A glutamine at the end of a helix stands out at this binding site, offering an amide that can both give and accept hydrogen bonds beside a patch of small alanines. It belongs to the target, an antitoxin VbhA domain-containing protein from Hymenobacter, and the binder is a nanobody. Every structure and every verdict on binding here comes from computation, not experiment.

Target sequence: MHSGTFNPKFAANEQTPEQRQHIVEQALAISRSQDREPSAEAHAQYARYVQGELTMEEVVAEIMQGKILRAASGFAQTGR

Starting nanobody: EVQLVESGGGLVQAGGSLRLSCVASGIIVRNSNMAWYRQPPGNERDWVATIYRTVILYADSVKGRFTVSRDNAKNTLYLQMNSLEPEDTATYYCWDGKNNIWGQGTLVTVSS

Folding the sequences together gives this model.
């Protein structure tokens, strides 16, 4: 097993797409055990995290920004 | 403008297979963050699978039975469904994550 260069944006257990996918799968399993289904937007951001495009902190920021923009539009929305 | 059109749904016996198609315009499927969802009769819409670049994620309930793929020349996303069960009965939707656009859906009915 030889992983190229360490990426300091990610923890030691987040260095490969496989490691990041495992983390997402664990997070989804926890959410489902609590009867919480992530929104469609959240699932899309998780794929970007696994790809290495975003850190988990950036995923959270993207999800929160989407909620702010929907609220700012002035439309009443049921949360998801 | 983005449009997604699903097709390929129908009636199938348990154990059977179907392939759903989602033809896209206004986006390039190869580069898009896209997903399949399903809504069983009388229930909430459930996540099935997501595809973005080289990443494909599946819901546990379909892993090993369903496969997502693309045909970039036809700008089409596919969902190959094998070993179908009555619990797979639902309207299946294609979703574009960047623009938050849904297709109209295609109905899959799995009889026992």
């Amino acid at each position: 097993m030889h992983s190229g260069t360490f990426n300091p944006k990610f923890a030691a257990n987040e260095q490969t797409p496989e490691q990041r996918q495992h983390i997402v799968e664990q997070a989804l399993a926890i959410s489902r055990s609590q009867d919480r289904e992530p929104s469609a937007e959240a699932h899309a951001q998780y794929a970007r995290y696994v790809q290495g495009e975003l850190t988990m902190e950036e995923v959270v920021a993207e999800i929160m920004q989407g909620k702010i923009l929907r609220a700012a539009s002035g439309f009443a929305q049921t949360g998801r | 403008e983005v449009q997604l059109v699903e097709s390929g749904g129908g009636l199938v016996q348990a154990g059977g297979s179907l392939r759903l198609s989602c033809v896209a315009s206004g986006i390039i499927v190869r580069n898009s963050n896209m997903a399949w969802y399903r809504q069983p009769p009388g229930n909430e819409r459930d996540w099935v699978a997501t595809i973005y670049r080289t990443v494909i994620l599946y819901a546990d309930s379909v892993k090993g039975r369903f496969t997502v793929s693309r045909d970039n020349a036809k700008n089409t996303l596919y969902l190959q469904m094998n070993s179908l069960e009555p619990e797979d009965t639902a309207t299946y939707y294609c979703w574009d994550g960047k623009n938050n656009i849904w297709g109209q859906g295609t109905l899959v009915t799995v009889s026992s």

Numbering runs sequentially along each chain, not by an antibody scheme. The binder's CDR2 loop gathers around that glutamine, target Gln51, and nearby Ala47. Binder Asn33 in CDR1 and Trp95 in CDR3 meet target Ala44. From the framework, Tyr37 and Trp102 cover target Ala40, Trp47 rests on target Leu28 and His43, and Lys63 forms a salt bridge with target Glu25. Each variant is made from and compared with the baseline, the best design so far.

What follows from the CDR2 swaps R53F and L57Y? Binder Arg53 lies against target Gln51, and binder Leu57 against target Gln21 and Ala47.

Prediction: Modelled affinity falls, and the starting design remains the baseline. No reliable pose emerges, so the new contacts are unknown. Either aromatic ring may be too bulky for its place.

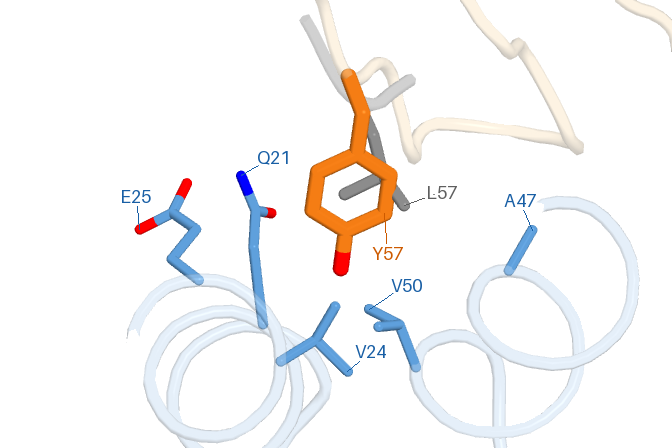
L57Y is shown near target Gln21, Val24 and Ala47, with the old side chain gray, the new one orange and target residues blue. Each close-up shows one of several predicted models, with close polar atoms joined by dashes; only those that persist from model to model count as bonds in the text.

How does the binder fare with Y52I and I56S in CDR2? Its Tyr52 contacts target Ala47, Arg48, Gln51 and Glu53, hydrogen bonding to the last, while its Ile56 grazes target Gln21.

Prediction: The pair is predicted to be harmful and is dropped. The variant cannot be placed with confidence. Isoleucine lacks tyrosine's broad ring and hydroxyl, a plausible cost, though Ser56 may contribute.

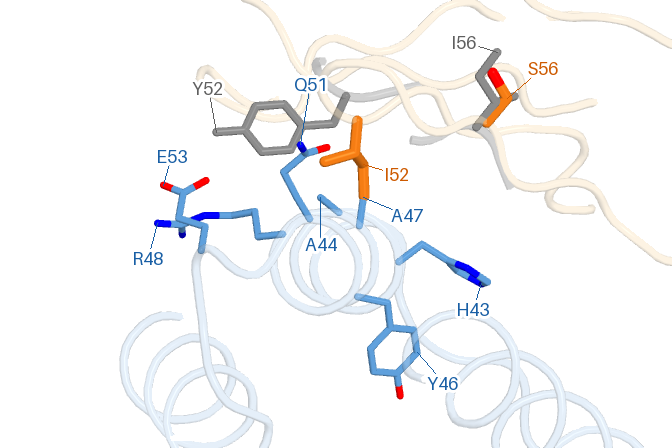
Y52I and I56S are overlaid on the baseline pose near target Ala47, Arg48, Gln51 and Glu53.

What if T50S and I56G shrink two CDR2 side chains? Binder Thr50 only brushes target His43 and Ala47, as binder Ile56 does target Gln21.

Prediction: Computed binding is reduced, and the baseline stands. The pose is uncertain, and such faint contacts do not explain the loss. These branched residues may help shape the loop, which glycine could loosen.

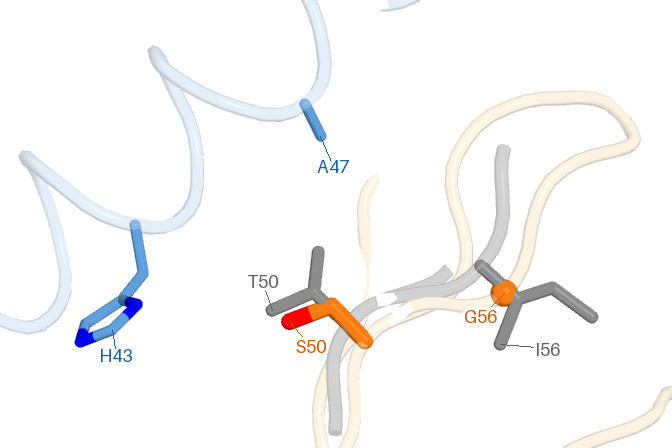
T50S and I56G are laid onto the baseline pose beside target His43 and Ala47.

Where do I56L and L57N lead? Binder Ile56 skims target Gln21, while its neighbour Leu57 sits against target Gln21 and Ala47.

Prediction: Expected affinity falls sharply, so neither swap is kept. There is no dependable structure to inspect. Polar asparagine may be a poor cover for the methyl group of target Ala47, although altered branching at binder position 56 could also matter.

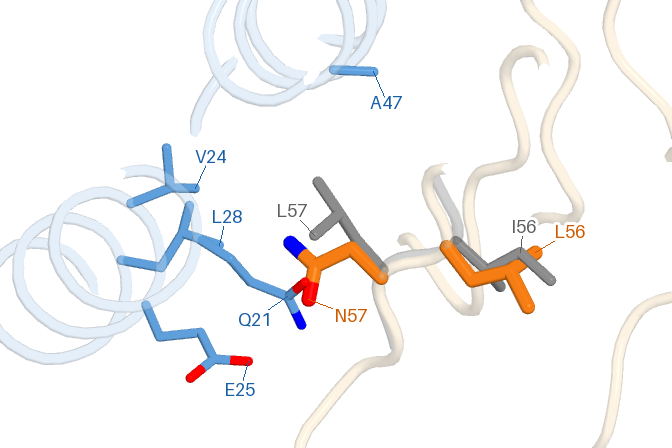
I56L and L57N appear on the baseline pose with target Gln21, Val24 and Ala47.

What is the effect of T54K with V55I in CDR2? Binder Thr54 hydrogen bonds to target Gln51, and binder Val55 nestles against target Ala47, Val50 and Gln51.

Prediction: Modelled binding is reduced, and both are discarded. With the pose unresolved, one can only infer that lysine is too long to reproduce threonine's bond, or that isoleucine crowds the helix.

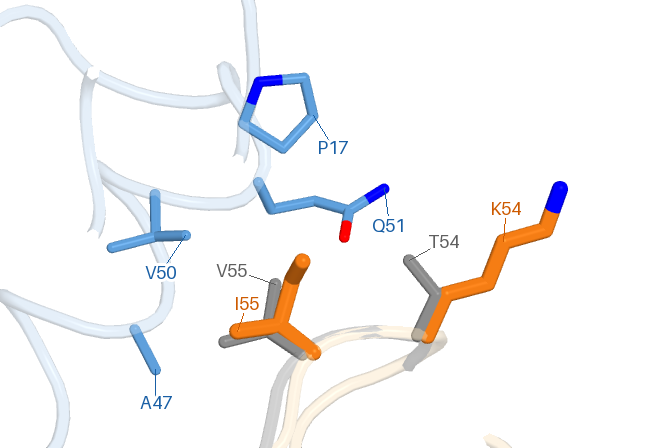
T54K and V55I are shown with target Ala47, Val50 and Gln51.

What does Y52D do alone? It replaces the binder ring that spans target Ala47, Arg48 and Gln51 and bonds to target Glu53.

Prediction: This swap is predicted to be very harmful, and Tyr52 stays. No convincing pose is found. Aspartate might seem a partner for target Arg48, but it gives up the ring's surface and probably brings negative charge near target Glu53.

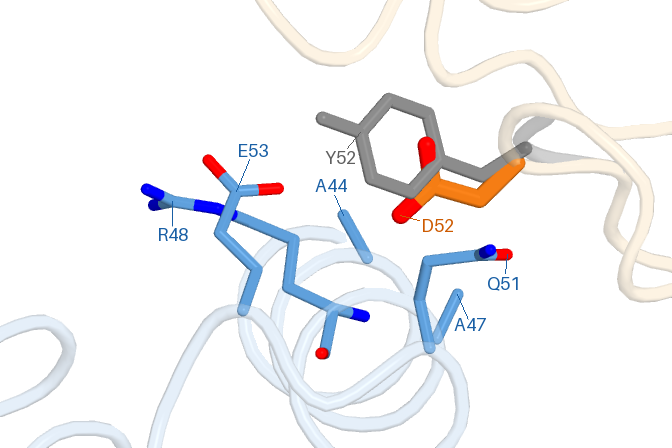
Y52D is superimposed on the baseline pose among target Ala47, Arg48, Gln51 and Glu53.

And T54L alone, at the binder threonine that hydrogen bonds to target Gln51?

Prediction: Computed affinity falls steeply, so Thr54 is retained. The variant has no trustworthy placement. Leucine is larger and its side chain cannot hydrogen bond, which suggests that this position needs threonine's hydroxyl, its compactness or both.

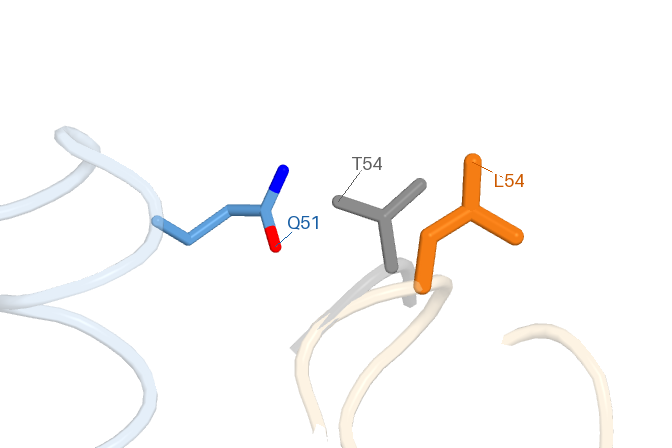
T54L is set on the baseline pose next to target Gln51.

How do the conservative swaps Y52F and R53K play out? Binder Tyr52 bonds to target Glu53, and both it and binder Arg53 touch target Gln51.

Prediction: Expected binding is reduced, and the pair is set aside. Its contacts cannot be read reliably. Phenylalanine keeps the ring but has no hydroxyl to offer target Glu53, a possible cause that this variant cannot separate from the lysine's effect.

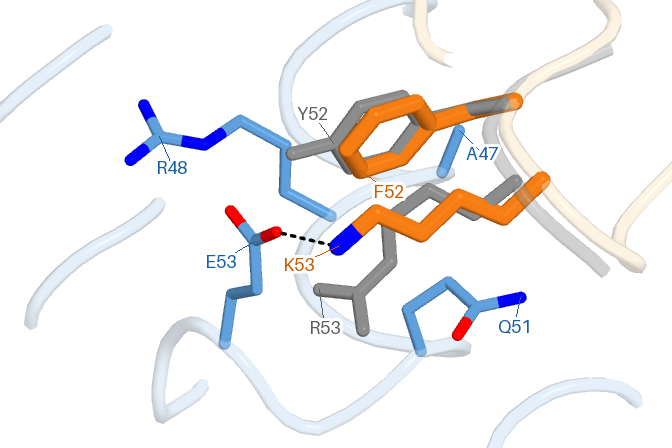
Y52F and R53K are drawn with target Ala47, Arg48, Gln51 and Glu53.

What happens when Y52F is paired with L57Y? Binder Tyr52 supplies the bond to target Glu53, and binder Leu57 leans on target Gln21 and Ala47.

Prediction: Modelled affinity falls a long way, leaving the baseline in place. The pose is again unsettled. A lost hydroxyl and extra bulk at position 57 may compound each other, but neither swap has been tested alone.

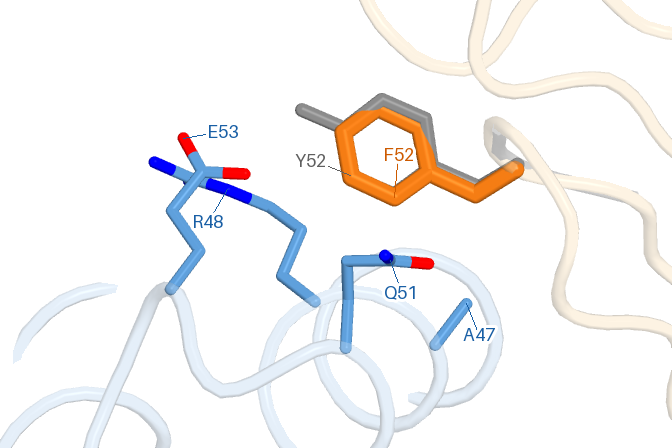
Y52F is overlaid on the baseline pose near target Arg48, Gln51 and Glu53.

What about Y52V with the CDR3 swap W95Y? Binder Tyr52 covers target Ala47, Arg48, Gln51 and Glu53, while binder Trp95 lies across target Ala40 and Ala44.

Prediction: The combination is predicted to be strongly harmful and goes no further. No clear arrangement results. Alanines leave a shallow surface that broad rings can cover, so shrinking either binder residue may leave a gap.

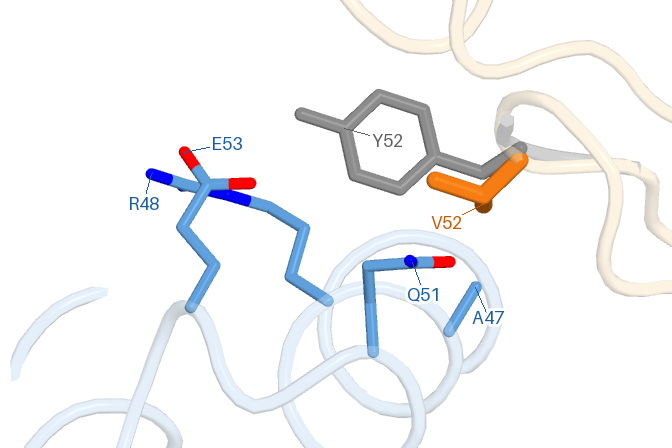
Y52V is placed on the baseline pose beside target Ala47, Arg48, Gln51 and Glu53.

How does the design respond to N33T and Y52R? Binder Asn33 touches target Ala44 and hydrogen bonds to its backbone, and binder Tyr52 contacts the stretch from target Ala47 to Glu53.

Prediction: Computed binding is greatly reduced, and the starting design is still the baseline. Lacking a credible pose, the reasons are tentative. Arginine could be repelled by target Arg48, and threonine may not reach the target backbone.

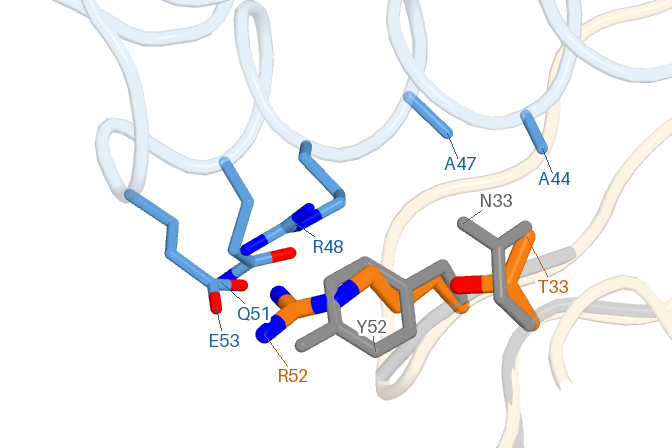
N33T and Y52R appear on the baseline pose with target Ala44, Arg48 and Glu53.

What comes of R53K together with G97Y? Binder Arg53 rests on target Gln51, while Gly97 in CDR3 has no lasting contact with the target.

Prediction: Modelled affinity rises, and both swaps enter the baseline. Binder Lys53 keeps the Gln51 contact and adds a salt bridge to target Glu53. Binder Tyr97 lies against target Ala44 and hydrogen bonds to target Gln45. The charge pair, the added ring or both could account for the gain. R53K appeared earlier with Y52F, a reminder that a losing pair does not rule out each of its members.

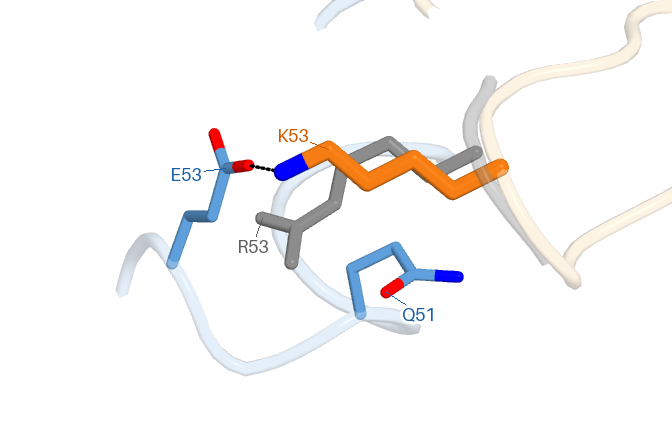
R53K is shown with target Gln51 and Glu53.

On this baseline, what does N33A do to the CDR1 position that touches target Ala44 and bonds to its backbone?

Prediction: Expected affinity falls markedly, and Asn33 is kept. The complex can no longer be modelled with confidence. Alanine's methyl group has less reach and cannot hydrogen bond, so an anchor to the target backbone is probably lost.

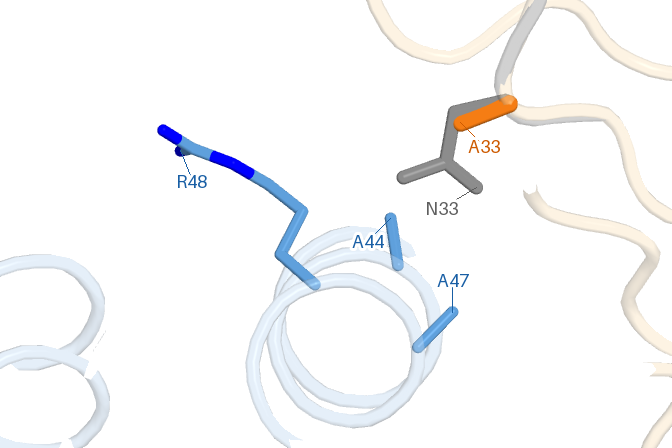
N33A is laid onto the baseline pose near target Ala44, Ala47 and Arg48.

What if N33Q instead lengthens the binder amide that meets target Ala44?

Prediction: The swap is predicted to be harmful, so asparagine stays. Binder Gln33 preserves both the Ala44 contact and the backbone bond, but binder Val55 loses touch with target Ala47. The extra methylene may maintain the bond at the price of nudging CDR2 out of position.

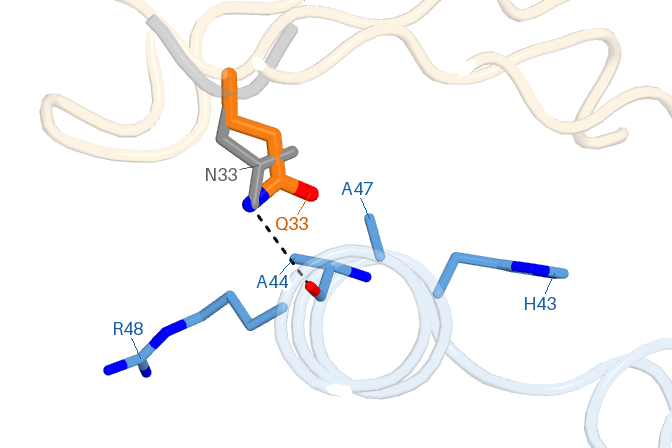
N33Q is drawn beside target His43, Ala44, Ala47 and Arg48.

How does N100L fare in CDR3, where binder Asn100 makes no consistent target contact?

Prediction: Computed binding is probably reduced, and the swap is not adopted. Binder Leu100 and Tyr97 both gain contact with target Glu41. These additions do not explain a loss, though a nonpolar leucine may be a poor neighbour for a carboxylate that prefers water.

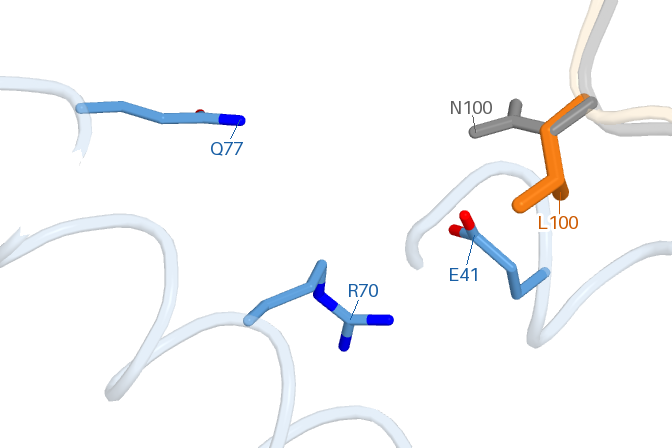
N100L is shown with target Glu41, Arg70 and Gln77.

What results from T50H and V55Q? Binder Thr50 lightly touches target His43 and Ala47, and binder Val55 fits against target Ala47, Val50 and Gln51.

Prediction: Modelled binding is severely reduced, and both are rejected. No firm pose is available. Each new side chain is larger than the old one, so either might hold CDR2 away from the helix.

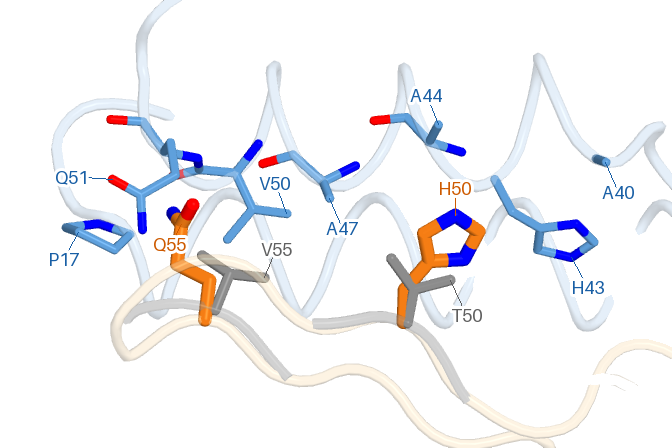
T50H and V55Q are superimposed on the baseline pose near target His43, Ala47, Val50 and Gln51.

What of V55T, which trades a methyl for a hydroxyl where the binder meets target Ala47, Val50 and Gln51?

Prediction: This swap is predicted to be helpful and joins the baseline. Binder Thr55 keeps those contacts and adds a hydrogen bond to target Gln51. Threonine has nearly the shape of valine, so it likely satisfies the amide without the extra bulk of isoleucine or glutamine.

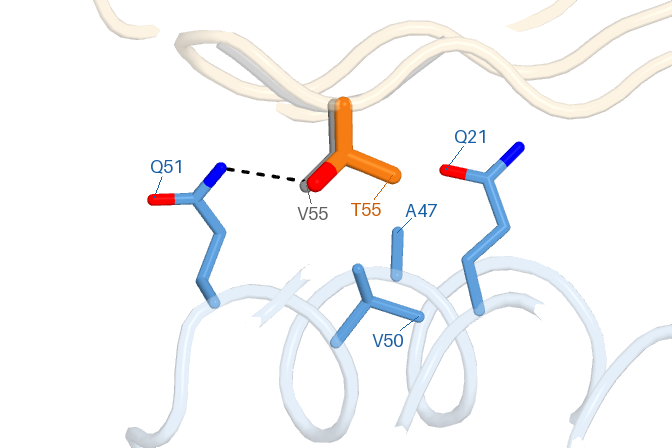
V55T is drawn among target Gln21, Ala47, Val50 and Gln51.

What do the histidines of Y52H and T54H bring? Binder Tyr52 lies along target Ala47, Arg48 and Gln51 and bonds to target Glu53, while binder Thr54 bonds to target Gln51.

Prediction: Expected affinity falls heavily, and the baseline holds. Binder His52 keeps tyrosine's partners, including the Glu53 bond, but binder His54 only grazes target Gln51. That lost hydrogen bond is a likely cause, consistent with T54L, although the smaller ring at position 52 may also cost something.

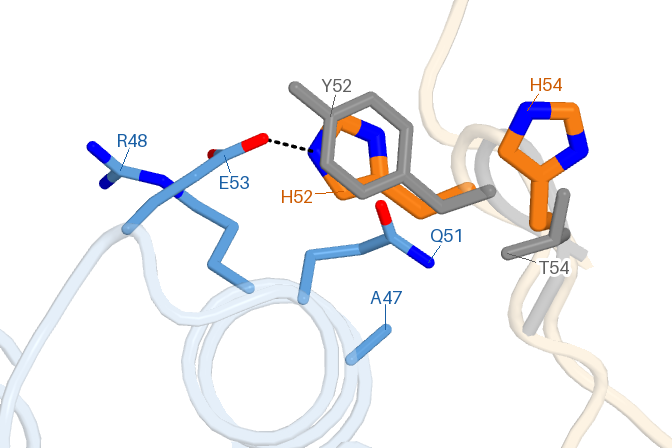
Y52H and T54H are shown beside target Ala47, Arg48, Gln51 and Glu53.

How do L57I and A59R in CDR2 compare with the baseline? Binder Leu57 now contacts target Gln21, Val24, Tyr46 and Ala47, and binder Ala59 has no stable partner on the target.

Prediction: Computed binding is improved, and both swaps are carried forward. Binder Ile57 keeps only the Ala47 contact, and binder Arg59 just brushes target Glu37. The contacts do not explain the gain. Attraction between arginine and glutamate, or a strand steadied by isoleucine, might contribute, but neither swap is isolated.

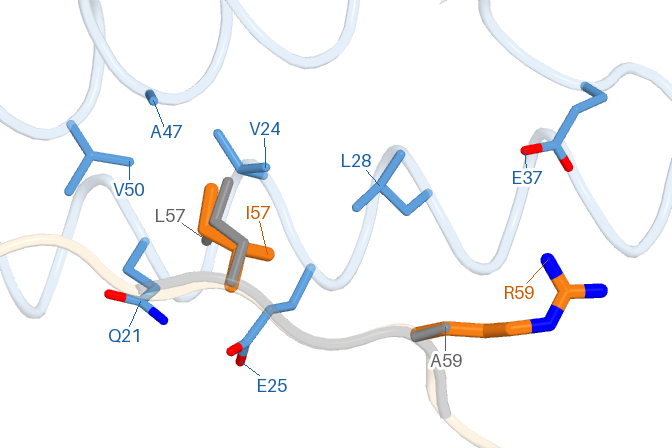
L57I and A59R are drawn with target Gln21, Val24, Glu37 and Ala47.

The best design overall carries R53K, T55 from V55T, L57I, A59R and G97Y. Its predicted binding is greatly improved over the start, and its interface is modelled with confidence.

Final nanobody: EVQLVESGGGLVQAGGSLRLSCVASGIIVRNSNMAWYRQPPGNERDWVATIYKTTIIYRDSVKGRFTVSRDNAKNTLYLQMNSLEPEDTATYYCWDYKNNIWGQGTLVTVSS

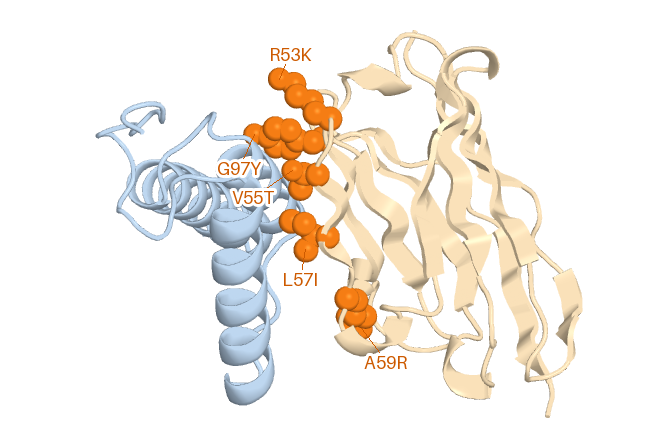
The whole final complex shows the target in pale blue and the binder in pale orange, with side chains that differ from the start as orange spheres.

The predictions favor a binder that surrounds target Gln51 and Glu53 with well-fitted polar partners. In CDR2, that means compact threonines at positions 54 and 55 to hydrogen bond with the glutamine, and Tyr52, with both ring and hydroxyl, joined by Lys53 to engage the glutamate. Binder Ile56 adds a backbone hydrogen bond to target Gln21, and a branched nonpolar residue at position 57 covers target Ala47. Ile57 and Arg59 are supported only as a pair, as are Lys53 and Tyr97.

Over target Ala40 and Ala44, the favored design uses the aromatic side chains of binder Tyr37, Trp95, Tyr97 and Trp102, with Tyr97 also bonding to target Gln45. Binder position 33 is best served by asparagine's short amide, which reaches the target backbone. Framework Trp47 and Lys63 keep their contacts but are untested.

The predictions argue against replacing binder Asn33, Tyr52 or Thr54. Less certainly, since those swaps come in pairs, they also discourage enlarging positions 50 and 55, shrinking position 56, or putting tyrosine or asparagine at position 57.